# Shaping a helical minibinder against RsfS

The ribosomal silencing factor RsfS from Bacillota offers a binder a chemically mixed site. Leucine, isoleucine and aromatic side chains lie beside charged groups and polar loops. A binder must cover the greasy surface while supplying partners for any polar groups it cuts off from water.

All structures and binding effects here are computed, and none is measured by experiment.

Target sequence: MSFELAKRIATILDDKKAQGIEVIDISGISQLADYFIICSGTSSTHVKALADEVEFQIGGKDCETGFHKEGYGSATWVLLDYRDVIVHIFFGETRDFYNLEHLWTDGKKIDWKNH

Starting binder, 94 residues: SKEEKKLKKELDSKLKEFKEVIREAEDVDEDDRPKYYAIMFAIVGILFGENPDYDEIKKLLEDLNNLAKDKEGDYAKKARKLIKEMRKIVKKLQ

Predicted complex (target, then binder):
């Protein structure tokens, strides 16, 4: 269930040229979520477009699973919280500043494109 | 230890509850939401790391409290209560 949502989101981000997409299974570590999706946009406009496309295809505030979009103005870090799947879209140094990939290196990185 | 693992799971459960409080509230300051998430994920990352630094977790809980302490609304009251409970758990882990 949540893996299929994570795969859909990663595919949307890839189709819209997000950089460095990683899907990380954290369900064996913490109850906060099942998957993190981490990626980067090439500009603040690109970050907003990535977030908007995920919201358009998956759903926004009307989604039954609950949804929040954060990081509006600067678009240096946009977070989409779909409960079991949390999406992080970074621009610039913000991705390294919070060091999320390093903190979760023990999580299982998923080959989400695999057939 | 069994007690340590139990306390870590309890703290993780409180952090999940905290996330839901912030996520569900409509009146959270838009600029504060990503800060709440960043701090929560930092705490969990440290907690389940190889050598948890509980002093750093305590400092991060103070950062959460600082975001919530001057805020009004039901979410802020719930957040401050959860932070207090999480501090008690961290004290037992030390």
């Amino acid at each position: 269930m949540s893996f299929e949502l994570a795969k859909r989101i990663a595919t949307i981000l890839d189709d819209k040229k997000a950089q460095g997409i990683e899907v990380i299974d954290i369900s064996g570590i913490s109850q906060l979520a099942d998957y993190f999706i981490i990626c980067s946009g090439t500009s603040s406009t690109h970050v907003k477009a990535l977030a908007d496309e995920v919201e358009f295809q998956i759903g926004g505030k009307d989604c039954e699973t609950g949804f929040h979009k954060e990081g509006y103005g600067s678009a240096t870090w946009v977070l989409l919280d779909y409960r079991d799947v949390i999406v992080h879209i970074f621009f610039g140094e913000t991705r390294d500043f919070y060091n999320l990939e390093h903190l979760w290196t023990d999580g299982k990185k998923i080959d989400w494109k695999n057939h | 230890s069994k007690e340590e693992k139990k306390l870590k799971k309890e703290l993780d459960s409180k952090l999940k509850e905290f996330k839901e409080v912030i996520r569900e509230a409509e009146d959270v300051d838009e600029d504060d939401r990503p800060k709440y998430y960043a701090i929560m994920f930092a705490i969990v990352g440290i907690l389940f790391g190889e050598n948890p630094d509980y002093d750093e977790i305590k400092k991060l809980l103070e950062d959460l409290n600082n975001l919530a302490k001057d805020k009004e609304g039901d979410y802020a009251k719930k957040a401050r209560k959860l932070i207090k409970e999480m501090r008690k758990i961290v004290k037992k882990l030390q």

Each design edits the best design so far and is compared with it. Edited residues always belong to the binder.

## 1. D12->G + P34->L + F48->Y

D12 hydrogen-bonds to target S30 and the Q31 backbone, P34 grazes target W77, and F48 rests on target I29 and S30.

Predicted binding is weaker, so the starting design stays. L34 reaches target W77 and L79, and Y48 keeps the old contacts, but G12 gives up the hydrogen bonds. That loss may matter, though the edits cannot be separated.

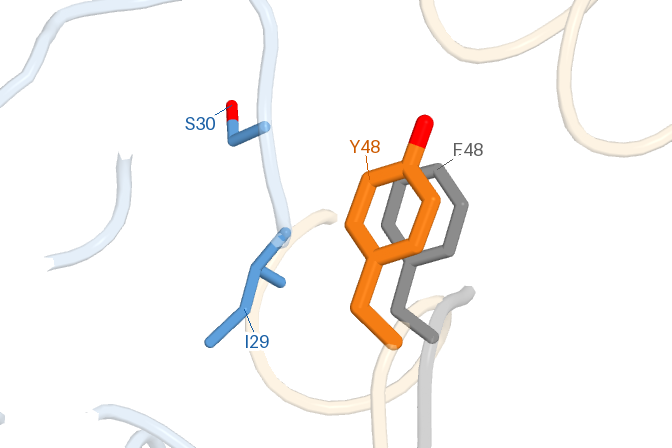
F48->Y beside target I29 and S30, with the old side chain gray, the new one orange and target residues blue. These views use one predicted model apiece and draw its polar contacts as dashes; the text follows the consensus of the predictions, so the two can differ.

## 2. L15->N

L15, in the first helix, only brushes target L32.

Predicted binding is essentially unchanged, and the edit is dropped. Asparagine makes the same glancing contact, suggesting that this position contributes little.

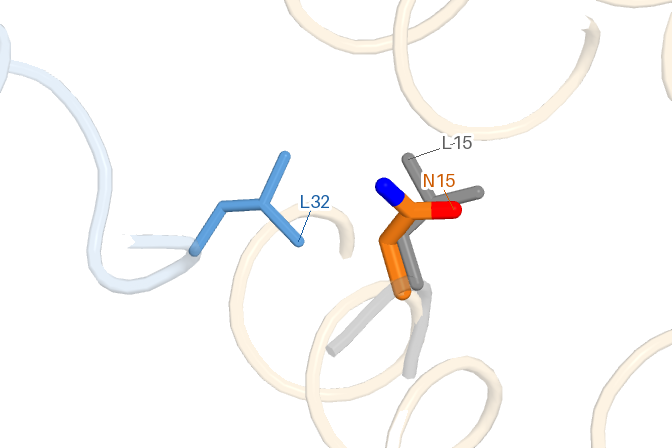
L15->N near target L32.

## 3. R33->L

R33, in the second helix, lies against target E70 and forms a salt bridge with it.

The edit is computed to be neutral and is not kept. Leucine loses the bridge and just grazes target F67, while binder A42 gains contact with target Y98. Arginine's bridge apparently brings little net benefit.

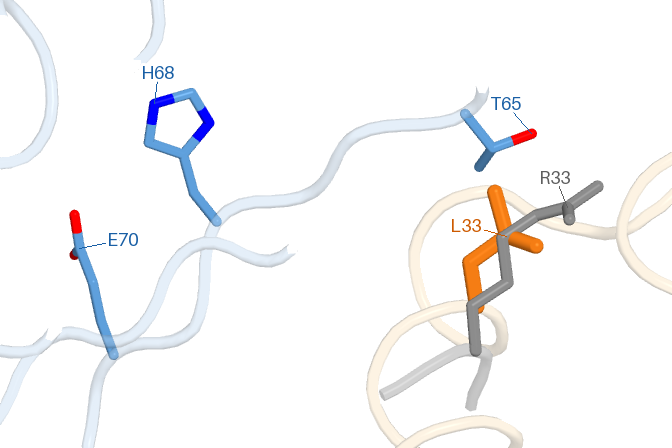
R33->L with target T65, H68 and E70.

## 4. S13->G + Y37->W + V44->I

S13 skims target Q31. Y37 lies on target L79 and hydrogen-bonds to D81, while V44 touches target L32.

Affinity is expected to stay about level, and the starting design remains. W37 exchanges the bond to target D81 for one to E70, and I44 meets target W104 instead of L32. These trades may offset one another.

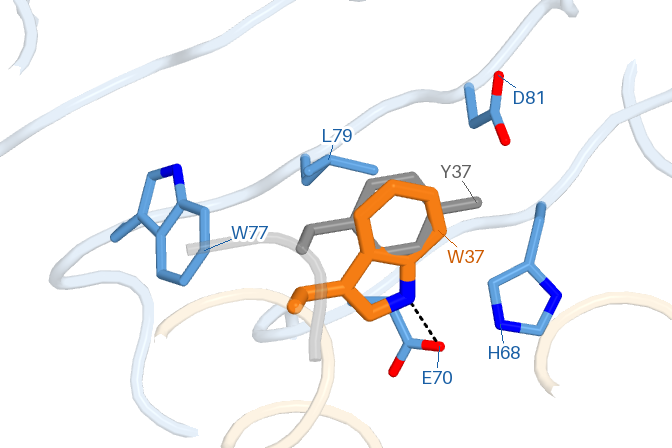
Y37->W among target H68, E70, W77, L79 and D81.

## 5. R33->K

R33 makes the salt bridge to target E70.

This design is predicted to bind far better and becomes the best design so far. Lysine keeps the bridge, and binder loop residue E30 now settles against target E70 and G71, forming a backbone-to-backbone hydrogen bond with G71. Some first-helix contacts lapse, including the bridge from binder K19 to target D81.

Lysine's compact charged tip may let the loop approach while still pairing with the glutamate. Leucine, also smaller than arginine, cannot supply that charge.

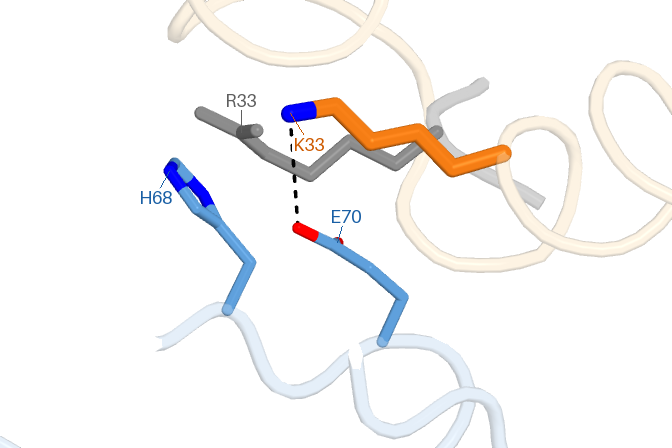
R33->K beside target H68 and E70.

## 6. K19->I

K19, in the first helix, leans on target L32.

Predicted binding hardly moves, and lysine stays. Isoleucine covers the same leucine, so a stretch of hydrocarbon seems sufficient here, with or without a charge.

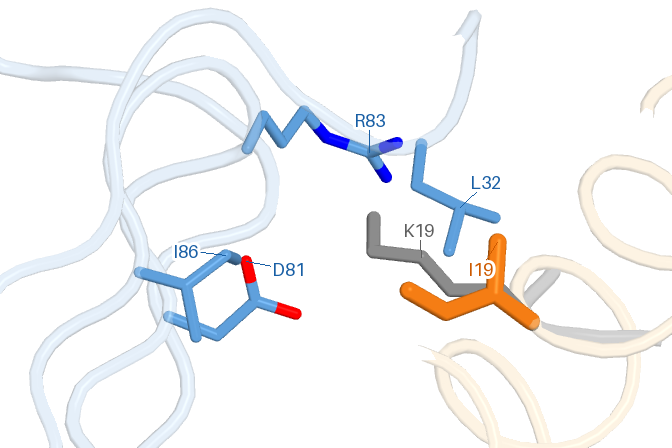
K19->I with target L32, D81, R83 and I86.

## 7. E24->L + V44->A + I46->T

E24 lightly touches target H68 and R83, and I46 grazes target L103. V44 now nestles among target S30, L32 and W104.

The combination is expected to reduce affinity sharply and is discarded. L24 and T46 make no lasting target contact, A44 retains only W104, and the binder loop's backbone bond to target G71 disappears. Position 44 loses the most direct contact, but its share of the penalty is not isolated.

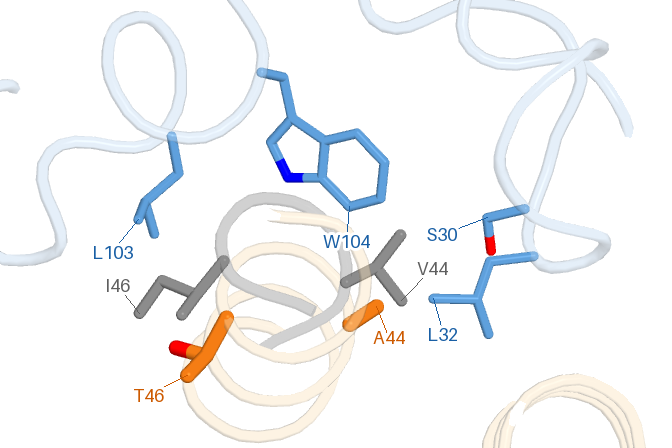
V44->A and I46->T with target S30, L32, L103 and W104.

## 8. D31->Q + F41->W + F48->M

Loop residue D31 hydrogen-bonds to target S74. F41 sits in a hydrophobic patch of target I26, L32, A33, F36 and I86, and F48 touches target I29.

Predicted binding is much weaker, and the edits are dropped. Q31 loses the bond to target S74, W41 exchanges target I26 and A33 for H88, and M48 still meets I29. Binder R23 also loses its backbone bond to target H68. The bulky indole, the released loop or both could be responsible.

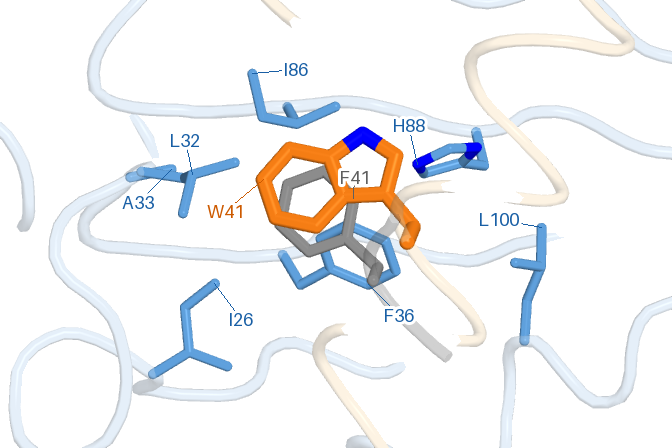
F41->W among target I26, L32, A33, F36, I86, H88 and L100.

## 9. P34->R

P34, early in the second helix, fits against target E70, W77 and L79.

The edit is computed to be unfavorable, so proline stays. Arginine keeps only W77, and the binder shifts, breaking its loop's bonds to target G71 and S74 and the bridge from binder K33 to target E70. A long, charged side chain probably fits poorly where the compact ring sat.

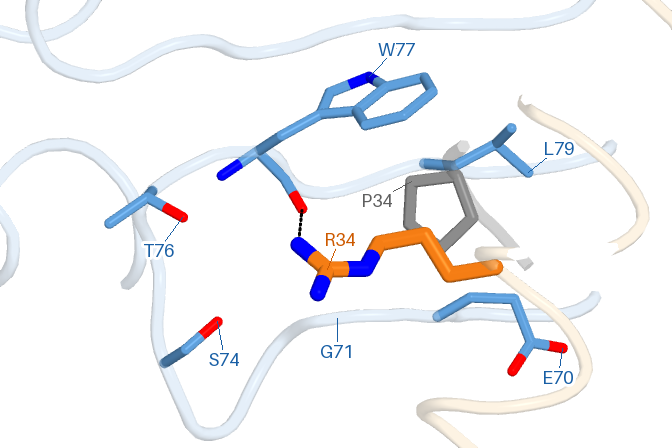
P34->R with target E70, G71, S74, T76, W77 and L79.

## 10. V44->A

V44, in the second helix, contacts target S30, L32 and W104.

The design is predicted to bind worse and is set aside. Alanine reaches only W104 and is probably too short to fill the space. The penalty is smaller than in design 7, suggesting that the other edits there added to it.

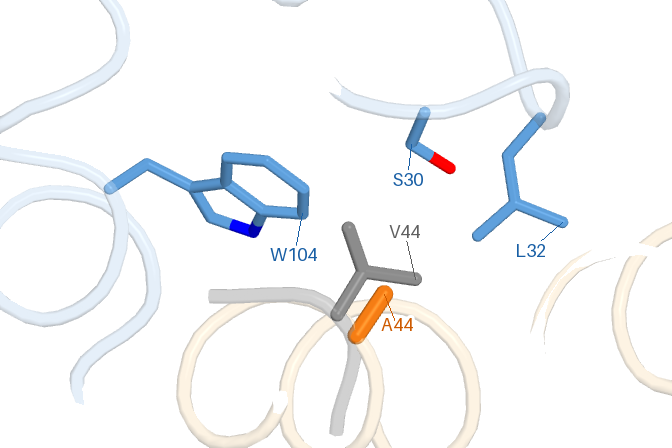
V44->A beside target S30, L32 and W104.

## 11. A42->Q

A42 sits at the fringe of target Y98, L100 and L103.

No clear change in affinity is predicted, and alanine remains. Glutamine hydrogen-bonds to the target Y98 backbone and touches L103, but binder I39 loses contact with Y98. The new bond may merely repay the cost of shedding water.

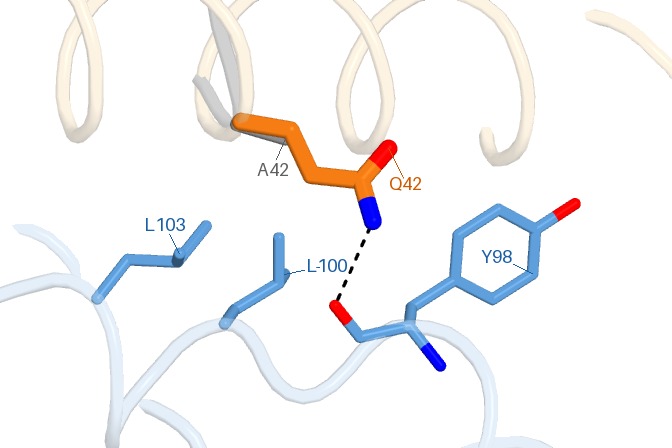
A42->Q near target Y98, L100 and L103.

## 12. K16->Y

K16, in the first helix, rests against target Q31.

Computed binding is about the same, so the edit is not adopted. Tyrosine covers target Q31 and L32, while binder E30 loses its hold on target E70 and G73. The extra surface seems to bring no net gain.

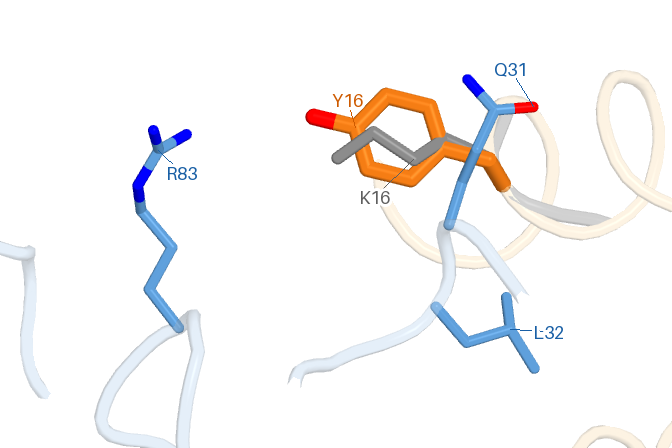
K16->Y with target Q31, L32 and R83.

## 13. K16->Y + E30->S + F41->L

K16 touches target Q31. Binder E30 lies against target E70 and hydrogen-bonds to the backbone of target G71, Y72 and G73. F41 occupies the hydrophobic patch around target F36.

Together the edits are expected to enhance affinity, and this becomes the best design so far. Y16 stays on target Q31. Binder S30 keeps the bonds to target G71 and adds one to E70. L41 touches target F36, and its backbone hydrogen-bonds to target W104.

Serine replaces an acid lying next to another acid, which plausibly relieves repulsion, and leucine may let the helix sit closer. Since K16->Y alone was neutral, the gain likely involves one or both of these edits.

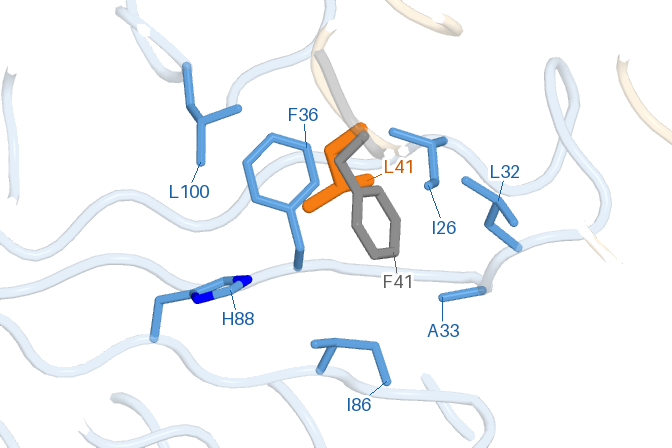
F41->L among target I26, L32, A33, F36, I86, H88 and L100.

## 14. D31->E + L41->A + F48->L

D31 hydrogen-bonds to target S74, L41 contacts target F36 and W104, and F48 lies on target I29.

This set is computed to be strongly unfavorable and is not carried forward. E31 still bonds to target S74, and L48 still touches I29. A41 remains near target F36 but loses the bond to W104. Smaller side chains at 41 and 48 may leave the hydrophobic surface underfilled, though neither is tested alone.

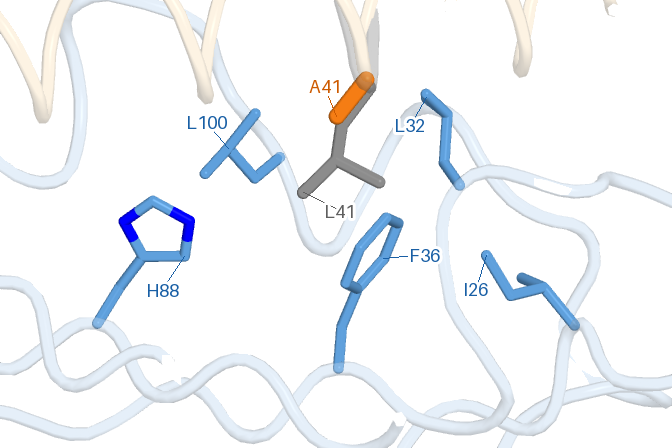
L41->A with target I26, L32, F36, H88 and L100.

## 15. K33->A + P34->S + M40->W

K33 pairs with target E70, P34 fits against target E70, W77 and L79, and M40 touches target L32.

Predicted binding is far weaker, and the edits are discarded. The calculation finds no reliable placement for the binder, so new contacts cannot be described. Losing both the charge and the proline ring near target E70 is a plausible cause, as is crowding by tryptophan.

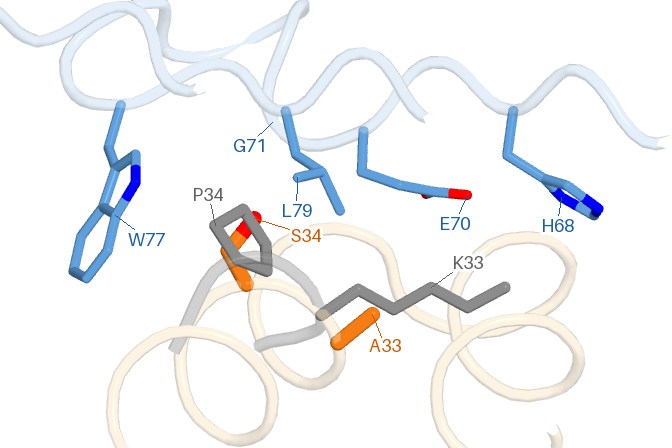
P34->S and K33->A, laid onto the earlier design's pose, with target H68, E70, G71, W77 and L79.

## 16. V44->D

V44 sits among target S30, L32 and W104.

Affinity is expected to be similar, and valine is retained. Aspartate keeps these neighbors and hydrogen-bonds to target S30, while binder D12 switches its bond from that serine to the target Q31 side chain. Taken with the alanine result, this suggests that reach matters more here than being strictly nonpolar.

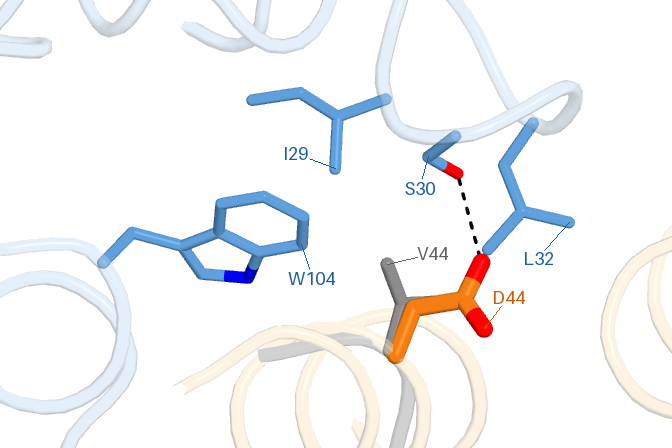
V44->D beside target I29, S30, L32 and W104.

## 17. Y16->N

Y16 lies against target Q31.

The edit is computed to make little difference, and tyrosine stays. Asparagine holds the same contact. With lysine, tyrosine and asparagine all tolerated, this position appears undemanding.

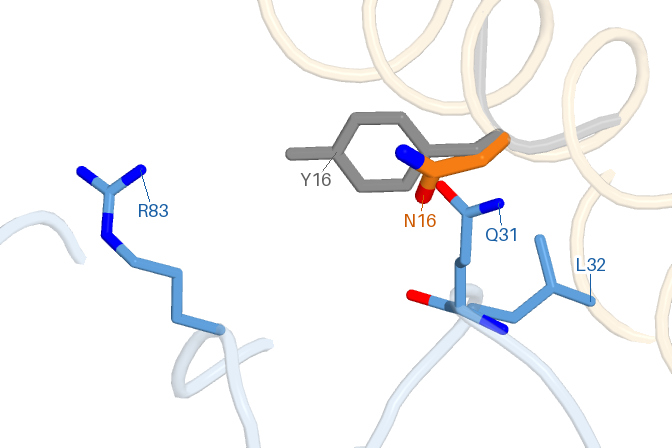
Y16->N with target Q31, L32 and R83.

## 18. E24->Y

E24 makes only glancing contact with target H68 and R83.

Predicted binding is effectively level, so the edit is left out. Tyrosine lies against H68 and hydrogen-bonds to R83, but these gains may only balance the loss of a negative charge near that arginine.

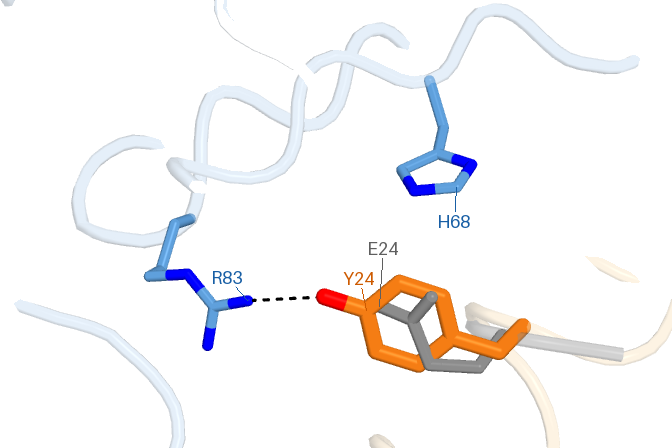
E24->Y near target H68 and R83.

## 19. E24->Q + L41->K + L60->R

E24 skims target H68 and R83, and L41 contacts target F36 and W104. L60, in the third helix, touches target Y98.

The design is predicted to bind much worse and is dropped. Q24 and R60 have no persistent target contact, and K41 lies against target F36 and L100. The binder also loses polar links to target E70, S74 and R83. Burying a charge in the hydrophobic patch is a likely cost, although the edits cannot be weighed separately.

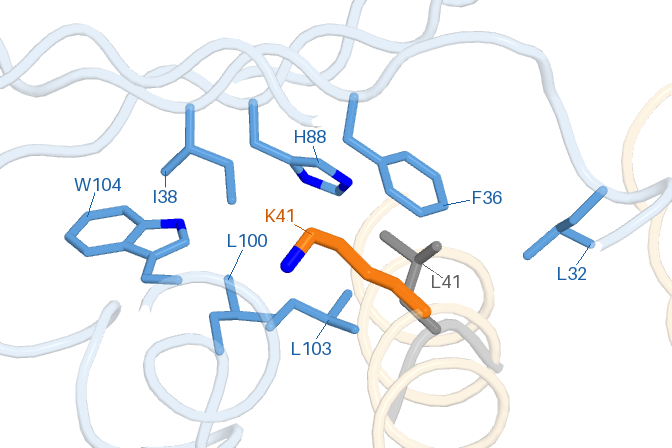
L41->K among target L32, F36, I38, H88, L100, L103 and W104.

## The resulting binder

Design 13 is the best overall, carrying K16->Y + E30->S + R33->K + F41->L. It is predicted to bind far better than the start, with a confidently modelled interface.

Final sequence: SKEEKKLKKELDSKLYEFKEVIREAEDVDSDDKPKYYAIMLAIVGILFGENPDYDEIKKLLEDLNNLAKDKEGDYAKKARKLIKEMRKIVKKLQ

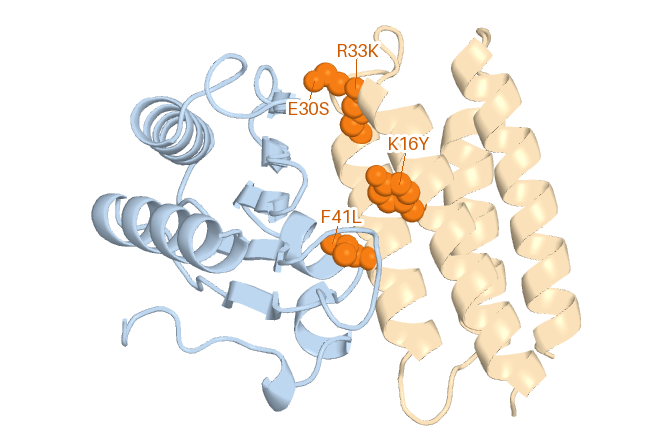
The final complex, with the target pale blue, the binder pale orange and side chains that differ from the start as orange spheres.

## What this target wants

The predictions favor a close fit around target E70. The clearest evidence is for lysine at binder position 33 and compact proline at 34, against target W77 and L79. In the adjoining binder loop, small, polar S30 bonds to target E70 and G71, and D31 bonds to target S74.

Along the second helix, the predictions favor covering the target's hydrophobic surface. Binder Y37 lies on target L79 and bonds to D81, L41 meets target F36, and F48 meets target I29. Position 44 needs more reach than alanine, with valine or aspartate serving. In the first helix, binder D12 bonds to target S30 and Q31, while E20 and R23 pair with target R83 and D81, respectively. Binder positions 15, 16, 19, 24 and 42 tolerate the single edits tried, with no predicted gain.

The predictions argue against arginine at 34 and alanine at 44. Tryptophan, alanine and lysine at 41 also warrant caution, although each appears only alongside other edits.